The surface this binder covers on a flavin reductase from Burkholderiaceae is made mostly of strands, whose nonpolar side chains form a broad patch bordered by loops and charged residues. The binder, a 93-residue miniprotein, lays its first and third helices across the patch and trails an acidic tail alongside. Every structure and outcome here is computed, and no binding was measured.

The target's sequence is: MARIGAAVNIITTTTPSGDVGMTVSAVCSVTDDPATVLVCIGRSSRQYGHFSTAGIICVNVLSHEHEVLAPIFAGKGDIQMNERFTYGEWIRLVTGAPVLATATASLDCTVDRSVDIGTHTVFFCAVQGIHLGSSGSGLVYHGRAYHRLP

The binder starts as: GINNFSPKELALLYKLVLKLASQAAGNPAFSKFFHSKLPKFGKDNGEIDFKKMSPKERAQFMKFLEEMLEIYFKMMDEFDEDFDDDDDDDDDN

Backbone model:
Amino acid sequence: MARIGAAVNIITTTTPSGDVGMTVSAVCSVTDDPATVLVCIGRSSRQYGHFSTAGIICVNVLSHEHEVLAPIFAGKGDIQMNERFTYGEWIRLVTGAPVLATATASLDCTVDRSVDIGTHTVFFCAVQGIHLGSSGSGLVYHGRAYHRLP
Amino acid sequence: GINNFSPKELALLYKLVLKLASQAAGNPAFSKFFHSKLPKFGKDNGEIDFKKMSPKERAQFMKFLEEMLEIYFKMMDEFDEDFDDDDDDDDDN
């Protein structure tokens, strides 16, 4: 029986005080005209203000290689934000947001609009650039643990 | 504001909820809630025509989206918390 769980992503942006990233699961990419990604961020998240004001969001789709990186960007180990970016290889594409070079796919986006729904804000993001990594394997979060897909 | 979504934007929000529901499909409570709360538009065909929604139907749909997201994030609470630093808590001032 195939396991069904939440795909794991790191979303990133940049601010005058530095790069920002957080691990999320509530992402939906849609092949539209224009290509759009919806990203949900909780308004109680410490990183919310950075994403709500930056106007850019890169969505980095993780693979099994990122089993260590994902917990770091979820806050495990109390690692400061600037130090988190010393883990992994980060490049830039179009918007200036950090792009994880080894991600399965990275969708570098500008924010078109947002809407508050309950405790979360849904960001409508227009894809401006795409970076593809070498790995096709996925990383999922299920049962409060990260799992490698074959 | 929250009331001025185009039919395309409503369809995108619905696709988001469908994807989250697919990710949570192993949870019977979520699946039951999703099917019991889905607003109906038109008879029995299961399709939502976002161009034909009345203001009341839009409000019902937005409430459905809110409830689905709330349930989903309670299930996934580890991802939505601020993880920067416990020592940066305002309570320590």

Each round makes substitutions in the incumbent, the best binder so far, and is judged against it.

What happens with Phe73→Val and Asp86→Glu? The pair is predicted to be harmful. In the third helix, Phe73 rests against the target's Ala26, Cys40 and His120. The smaller valine keeps His120 and finds Ile117 but loses the others, and the binder shifts, plausibly because the site is underfilled. Glu86, in the tail, only grazes the target. The starting design stays.

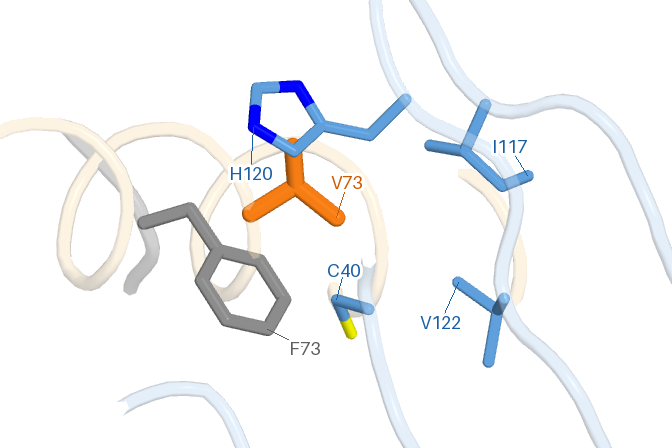
Phe73→Val near the target's Cys40, Ile117, His120 and Val122, with the old binder overlaid on the new pose, the old side chain gray, the new one orange and target residues blue. The close-ups each come from a single predicted structure, whose polar contacts are dashed; some don't hold up in repeat predictions, and the text doesn't count them.

How do Glu9→Gln, Leu16→Ile, Leu65→Arg and Phe79→Thr fare? This variant is expected to be a much weaker binder, and it cannot be placed reliably on the target. Glu9 had a salt bridge to the target's Arg113, which neutral glutamine cannot form. Leu16, in the first helix, sat among the target's Cys28, Leu38, Cys40 and Val122, while Phe79 covered Val24, Ser25 and Tyr141. With a charge also added near the target's Ile117, blame cannot be assigned.

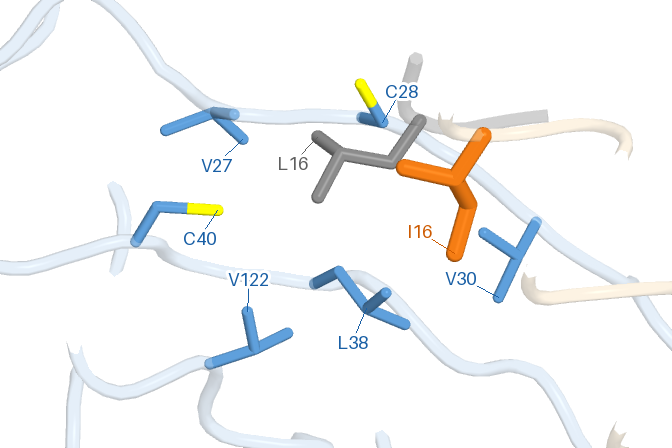
Leu16→Ile among the target's Cys28, Leu38, Cys40 and Val122.

What about Leu13→Tyr with Leu16→Gln? The prediction is that they are very harmful, leaving no dependable pose. Both leucines face the nonpolar patch, with Leu13 against the target's Ile117, Val122 and Phe124. Tyrosine may crowd that spot, and glutamine brings an amide where hydrogen-bond partners are probably scarce.

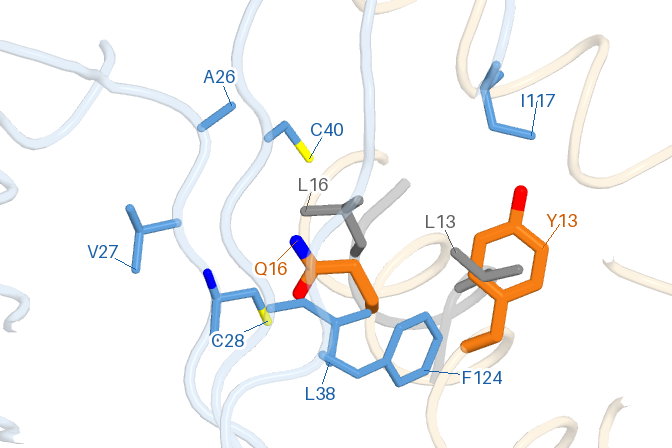
Leu16→Gln and Leu13→Tyr near the target's Cys28, Leu38, Ile117 and Phe124.

Where do Leu16→Asn and Glu78→Phe lead? They give what is expected to be a weaker binder. Asn16 still touches the target's Cys28 and Leu38 but no longer Cys40 or Val122, and Phe78 gives up the glutamate's contact with Tyr141. As the binder moves, its Lys19 loses a hydrogen bond to the backbone of the target's Val27. A short, polar residue seems a poor substitute for Leu16, though it was not changed alone.

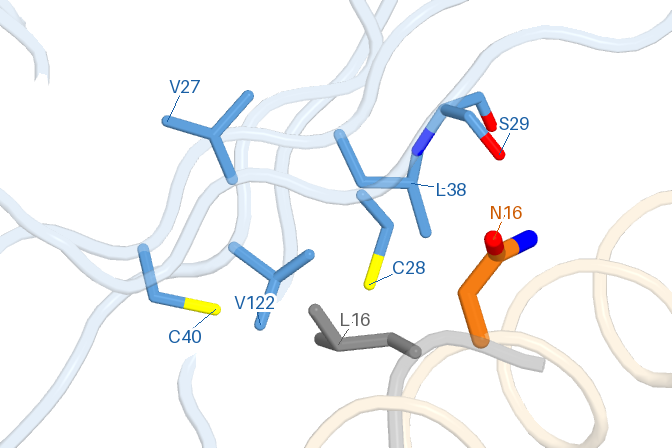
Leu16→Asn beside the target's Cys28, Leu38, Cys40 and Val122.

What comes of Glu78→Asp, Phe79→Leu, Asp80→Glu and Asp84→Gln? The set is predicted to be harmless, though no gain, so the incumbent stays. Where the third helix meets the tail, Asp78 and Leu79 let go of the target's Tyr141, and Glu80 makes only glancing contact. Gln84 trades salt bridges with the target's Arg46 and Arg84 for a backbone hydrogen bond to Thr23 and packing on Ala74. This stretch appears able to rearrange at little cost.

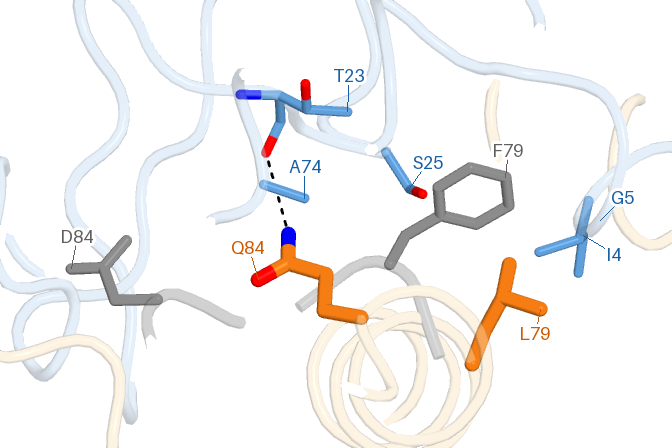
Phe79→Leu and Asp84→Gln near the target's Thr23, Ser25 and Ala74, with the old binder overlaid on the new pose.

And if the substitutions are Leu12→Met, Leu13→Arg, Leu16→Asn and Phe83→Tyr? A far weaker binder is expected, with no trustworthy placement. Leu12 had lain on the target's Val30, Leu38 and Phe124, and Phe83 on Ala74. Rewriting the first helix's leucine face, with a charge at 13 and an amide at 16, likely matters more than adding a hydroxyl in the tail.

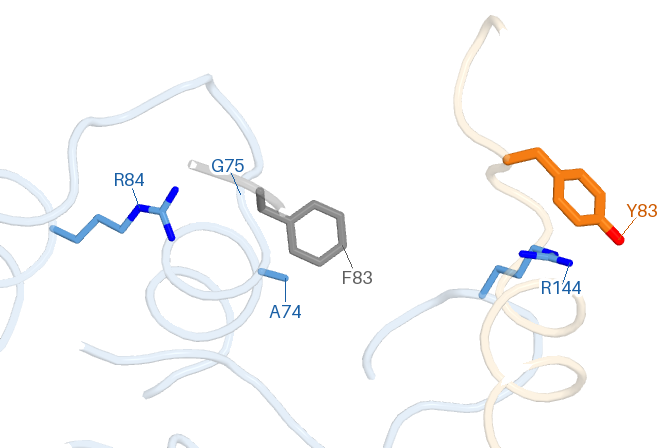
Phe83→Tyr near the target's Ala74, Gly75, Arg84 and Arg144, with the variant overlaid on the earlier pose.

What do Glu78→Gln and Asp88→Ser do? They are predicted to be harmless, and the incumbent is unchanged. Gln78 leaves the target's Tyr141 and just brushes Arg144, while position 88 goes from no stable contact to a marginal one. Neither negative charge seems important here.

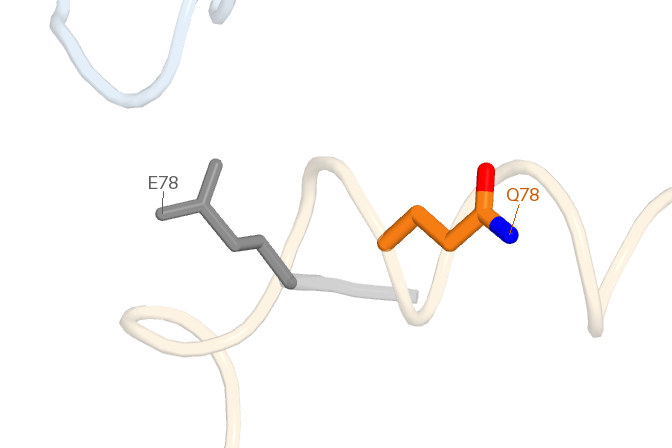
Glu78→Gln, with the old binder overlaid on the new pose and no target residue near enough to draw.

How about Lys8→Arg and Asp92→Asn? This pair is predicted to be helpful, and it makes the new incumbent. Near the start of the first helix, Lys8 hydrogen-bonded to the backbone of the target's Asp33. Arg8 instead packs against Pro34 and hydrogen-bonds to its backbone and to Thr36. Arginine's broad, donor-rich tip suits such a loop. Position 92 has no lasting contact before or after, so Arg8 is the likelier cause, though not an isolated one.

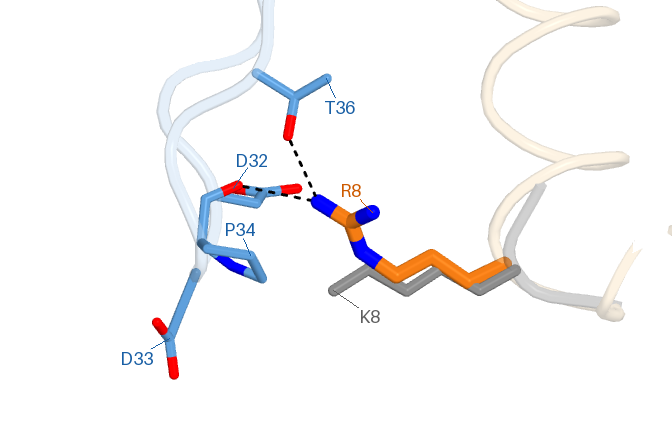
Lys8→Arg beside the target's Asp32, Asp33, Pro34 and Thr36.

What follows from Phe5→Leu, Leu12→Tyr, Glu66→Lys and Leu69→Met? The result is expected to be a stronger binder, and all four substitutions are carried forward. Tyr12 keeps the leucine's contacts with the target's Val30, Thr36, Leu38 and Phe124 and adds a hydrogen bond to Asp32. A ring with a polar tip fits this boundary between nonpolar strand and acidic loop. In the third helix, Met69 extends from the target's Ile117 to Val122, and Lys66 stays on Ile117 and Gly118. Leu5 loses most of the phenylalanine's contact with the target's Arg113 and Val115. In the adjusted pose, the binder's Arg8 exchanges its hydrogen bonds for one to the target's Asp33 backbone. The credit belongs to the group.

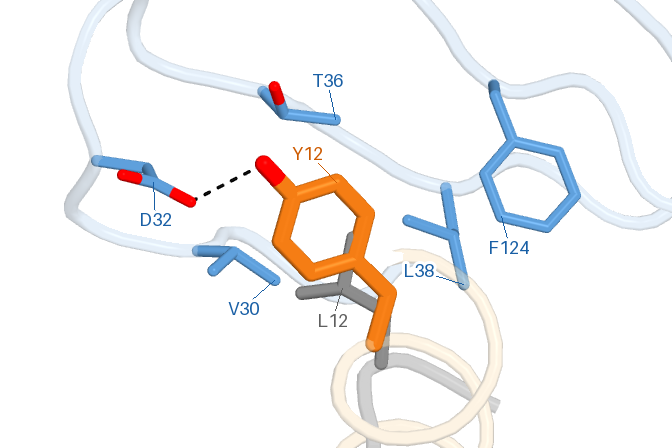
Leu12→Tyr against the target's Val30, Asp32, Thr36, Leu38 and Phe124.

What is the effect of Asn4→Phe, Leu65→Lys, Phe83→Asp and Asp85→Asn? A strongly harmful one is predicted. By now Phe83 lies on the target's Thr23, Val24 and Ser25, and Leu65 on Ile117. Asp83 detaches and Lys65 hardly reaches, while Asn85 loses the aspartate's hold on the target's Ser45 and Arg46. Phe4 manages a backbone hydrogen bond to the target's Arg113. Swapping nonpolar packing for charges is a plausible cause.

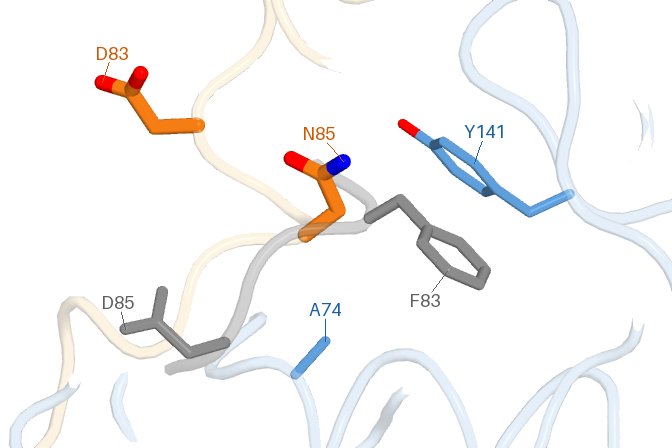
Asp85→Asn and Phe83→Asp near the target's Ala74 and Tyr141, with the old binder overlaid on the new pose.

How does the binder take Tyr72→Val and Asp84→Leu? It is expected to be much weaker. Tyr72 hydrogen-bonded from the third helix to the target's Ser25, and valine has neither the reach nor the hydroxyl. The binder shifts, pulling its Lys66 off the target's Ile117 and Gly118. Position 84 makes only faint contact either way, which points tentatively to the lost tyrosine.

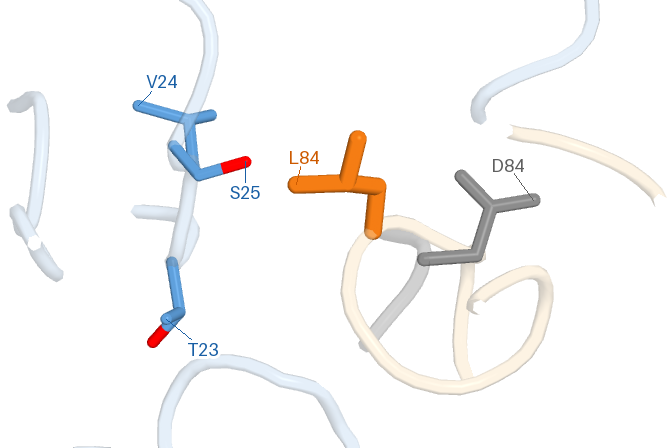
Asp84→Leu near the target's Thr23, Val24 and Ser25.

What happens with Asn4→Phe and Asp91→Tyr? These are predicted to be harmless but are not kept. Phe4 gives up the asparagine's hydrogen bond to the target's Arg113, and position 91 stays off the surface. That bond looks dispensable, suggesting that the earlier setback involving Phe4 came from its companions.

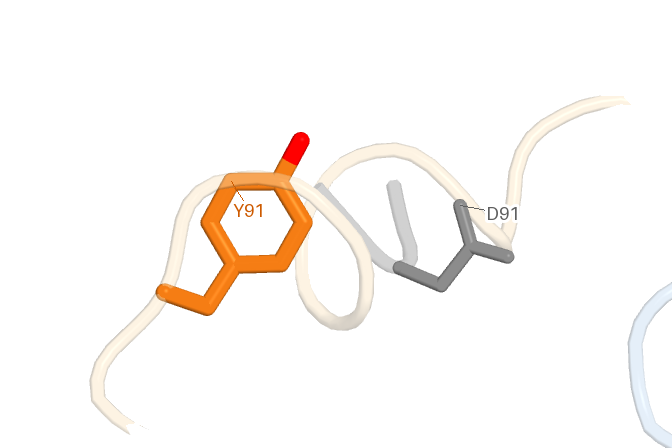
Asp91→Tyr, with the old binder overlaid on the new pose and no target residue within drawing range.

What about Tyr12→Glu and Leu65→Lys? The variant is expected to be a far weaker binder, and its pose is too uncertain to read. Glutamate removes the ring from the nonpolar patch and could repel the target's Asp32. Lysine again replaces a leucine that rested on the target's Ile117. Either could contribute.

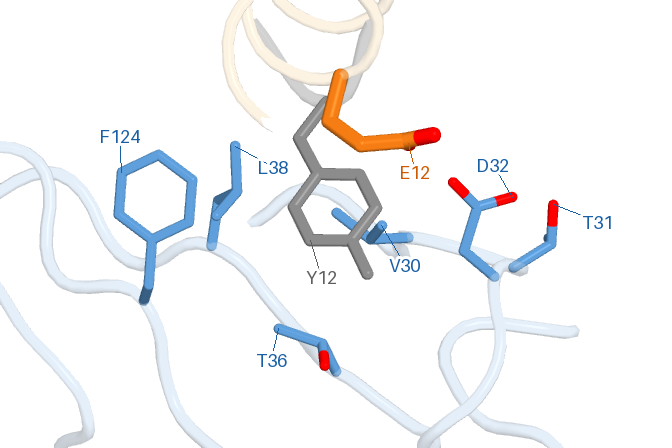
Tyr12→Glu near the target's Val30, Asp32, Leu38 and Phe124.

Where do Leu13→Arg, Phe73→His, Met76→Phe and Glu78→Gln leave the design? They are predicted to be severely harmful, and no convincing complex emerges. Leu13 had packed against the target's Phe124, and Phe73 against Ala26, Cys40 and His120, whereas Met76 and Glu78 were peripheral. Gln78 was tolerated earlier, so suspicion falls mainly on the added polarity at 13 and 73.

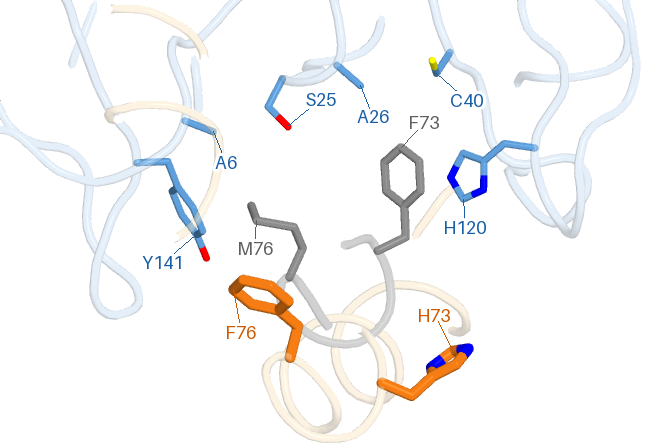
Phe73→His and Met76→Phe near the target's Ala26, Cys40, His120 and Tyr141, with the variant overlaid on the earlier pose.

How do Gly1→Ala, Gln23→Ser, Leu65→Arg and Asp89→Glu turn out? A much weaker binder is expected, again without a reliable pose. Gln23, in the first helix, had packed on the target's Ala6 and hydrogen-bonded to the Ser25 backbone, a gap serine may not span. Positions 1 and 89 change only modestly. Every variant with a positive charge at 65 has fared badly, though always alongside other substitutions.

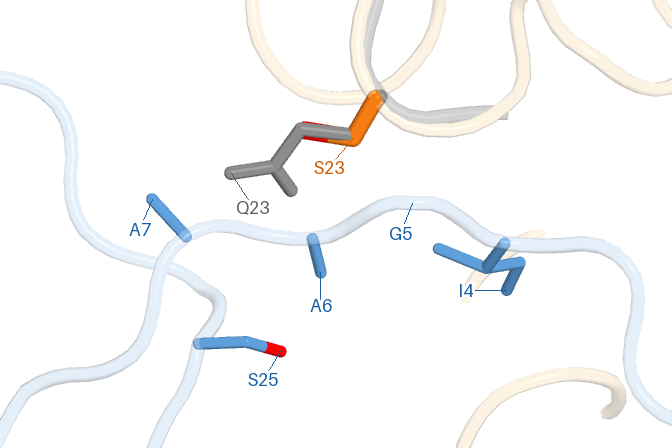
Gln23→Ser near the target's Gly5, Ala6, Ala7 and Ser25.

What do Arg8→Lys, Lys19→Phe, Gln23→Asp and Phe73→Lys bring? The prediction is a very harmful change. Lys8 loses arginine's links to the target's Asp32 and Asp33. Phe19 still touches the target's Cys28 but cannot hydrogen-bond to Val27, and Asp23 drops the bond to Ser25. Lys73 leaves the target's Ala26 and Cys40, and the binder's Tyr12 parts from Asp32 as the pose moves. These losses probably add up.

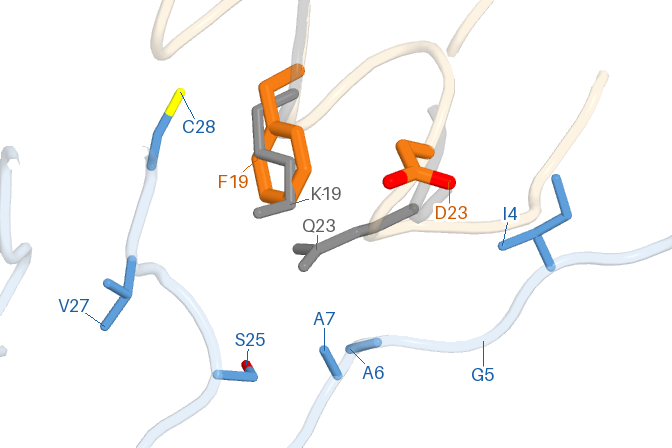
Gln23→Asp and Lys19→Phe near the target's Ala6, Ser25, Val27 and Cys28.

What comes of Tyr12→Asp, Asp80→Gly, Asp84→Leu and Asp85→Tyr? The variant is expected to be a weaker binder. Asp12 retains the target's Val30 and Leu38 but not Asp32, Thr36 or Phe124, and the binder's Arg8 loses its salt bridge. In the tail, Tyr85 moves from the target's Ser45 and Arg46 to Val24, while Gly80 and Leu84 scarcely touch. An acid at 12 again looks ill suited.

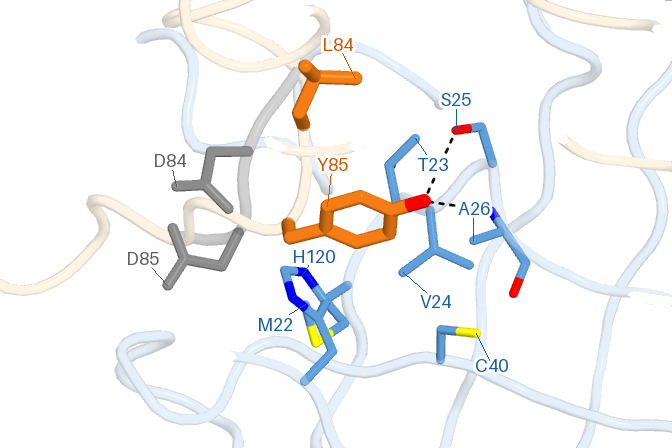
Asp85→Tyr and Asp84→Leu near the target's Thr23, Val24, Ser25 and Ala26.

And what about Phe73→Asp with Asp80→Tyr? The pair is predicted to be harmful. Asp73 keeps only the target's His120, and Tyr80 merely skims Thr23. Farther away, the binder's Arg8 and Tyr12 both release the target's Asp32. Like valine and lysine, aspartate misses the Ala26 and Cys40 contacts, suggesting that this site favors a large nonpolar ring.

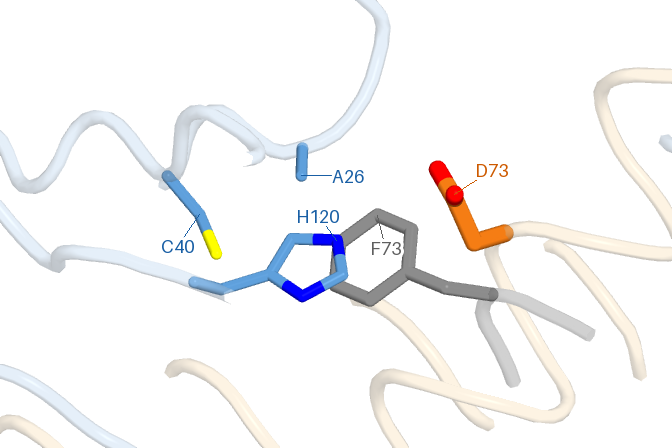
Phe73→Asp beside the target's Ala26, Cys40 and His120.

The best design overall carries Phe5→Leu, Lys8→Arg, Leu12→Tyr, Glu66→Lys, Leu69→Met and Asp92→Asn. It is expected to be a much stronger binder than the start, and its interface is modelled with confidence.

Its sequence is: GINNLSPRELAYLYKLVLKLASQAAGNPAFSKFFHSKLPKFGKDNGEIDFKKMSPKERAQFMKFLKEMMEIYFKMMDEFDEDFDDDDDDDDNN

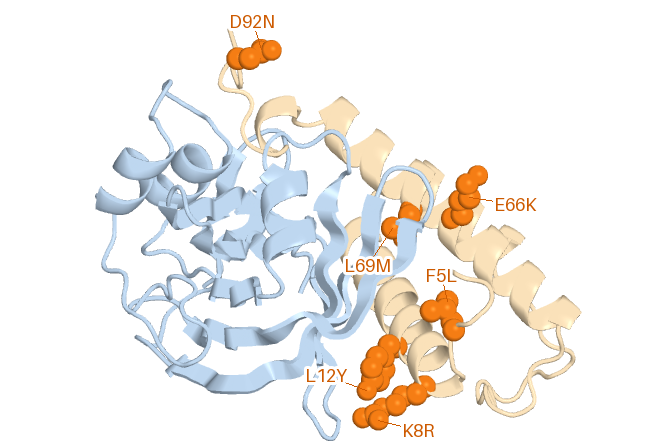
The whole final complex, with the target pale blue, the binder pale orange and side chains that differ from the start as orange spheres.

For this target, the predictions favor a nonpolar center: the binder's Leu13 and Leu16 on the strand patch, Leu65 and Met69 against the target's Ile117, and Phe73 over Ala26, Cys40 and His120. At the edge, they favor the binder's Tyr12 and Arg8 engaging the target's Asp32 loop, and Glu9 pairing with Arg113. The binder's Lys19, Gln23 and Tyr72 supply long hydrogen-bond donors to the target's Val27 and Ser25. The tail is more forgiving, although its Phe83 and Asp85 may be worth keeping. Since substitutions always came in groups, each preference is an inference, but the predictions consistently disfavor polar or charged residues in the nonpolar center, an acid at 12, and giving up the phenylalanine at 73.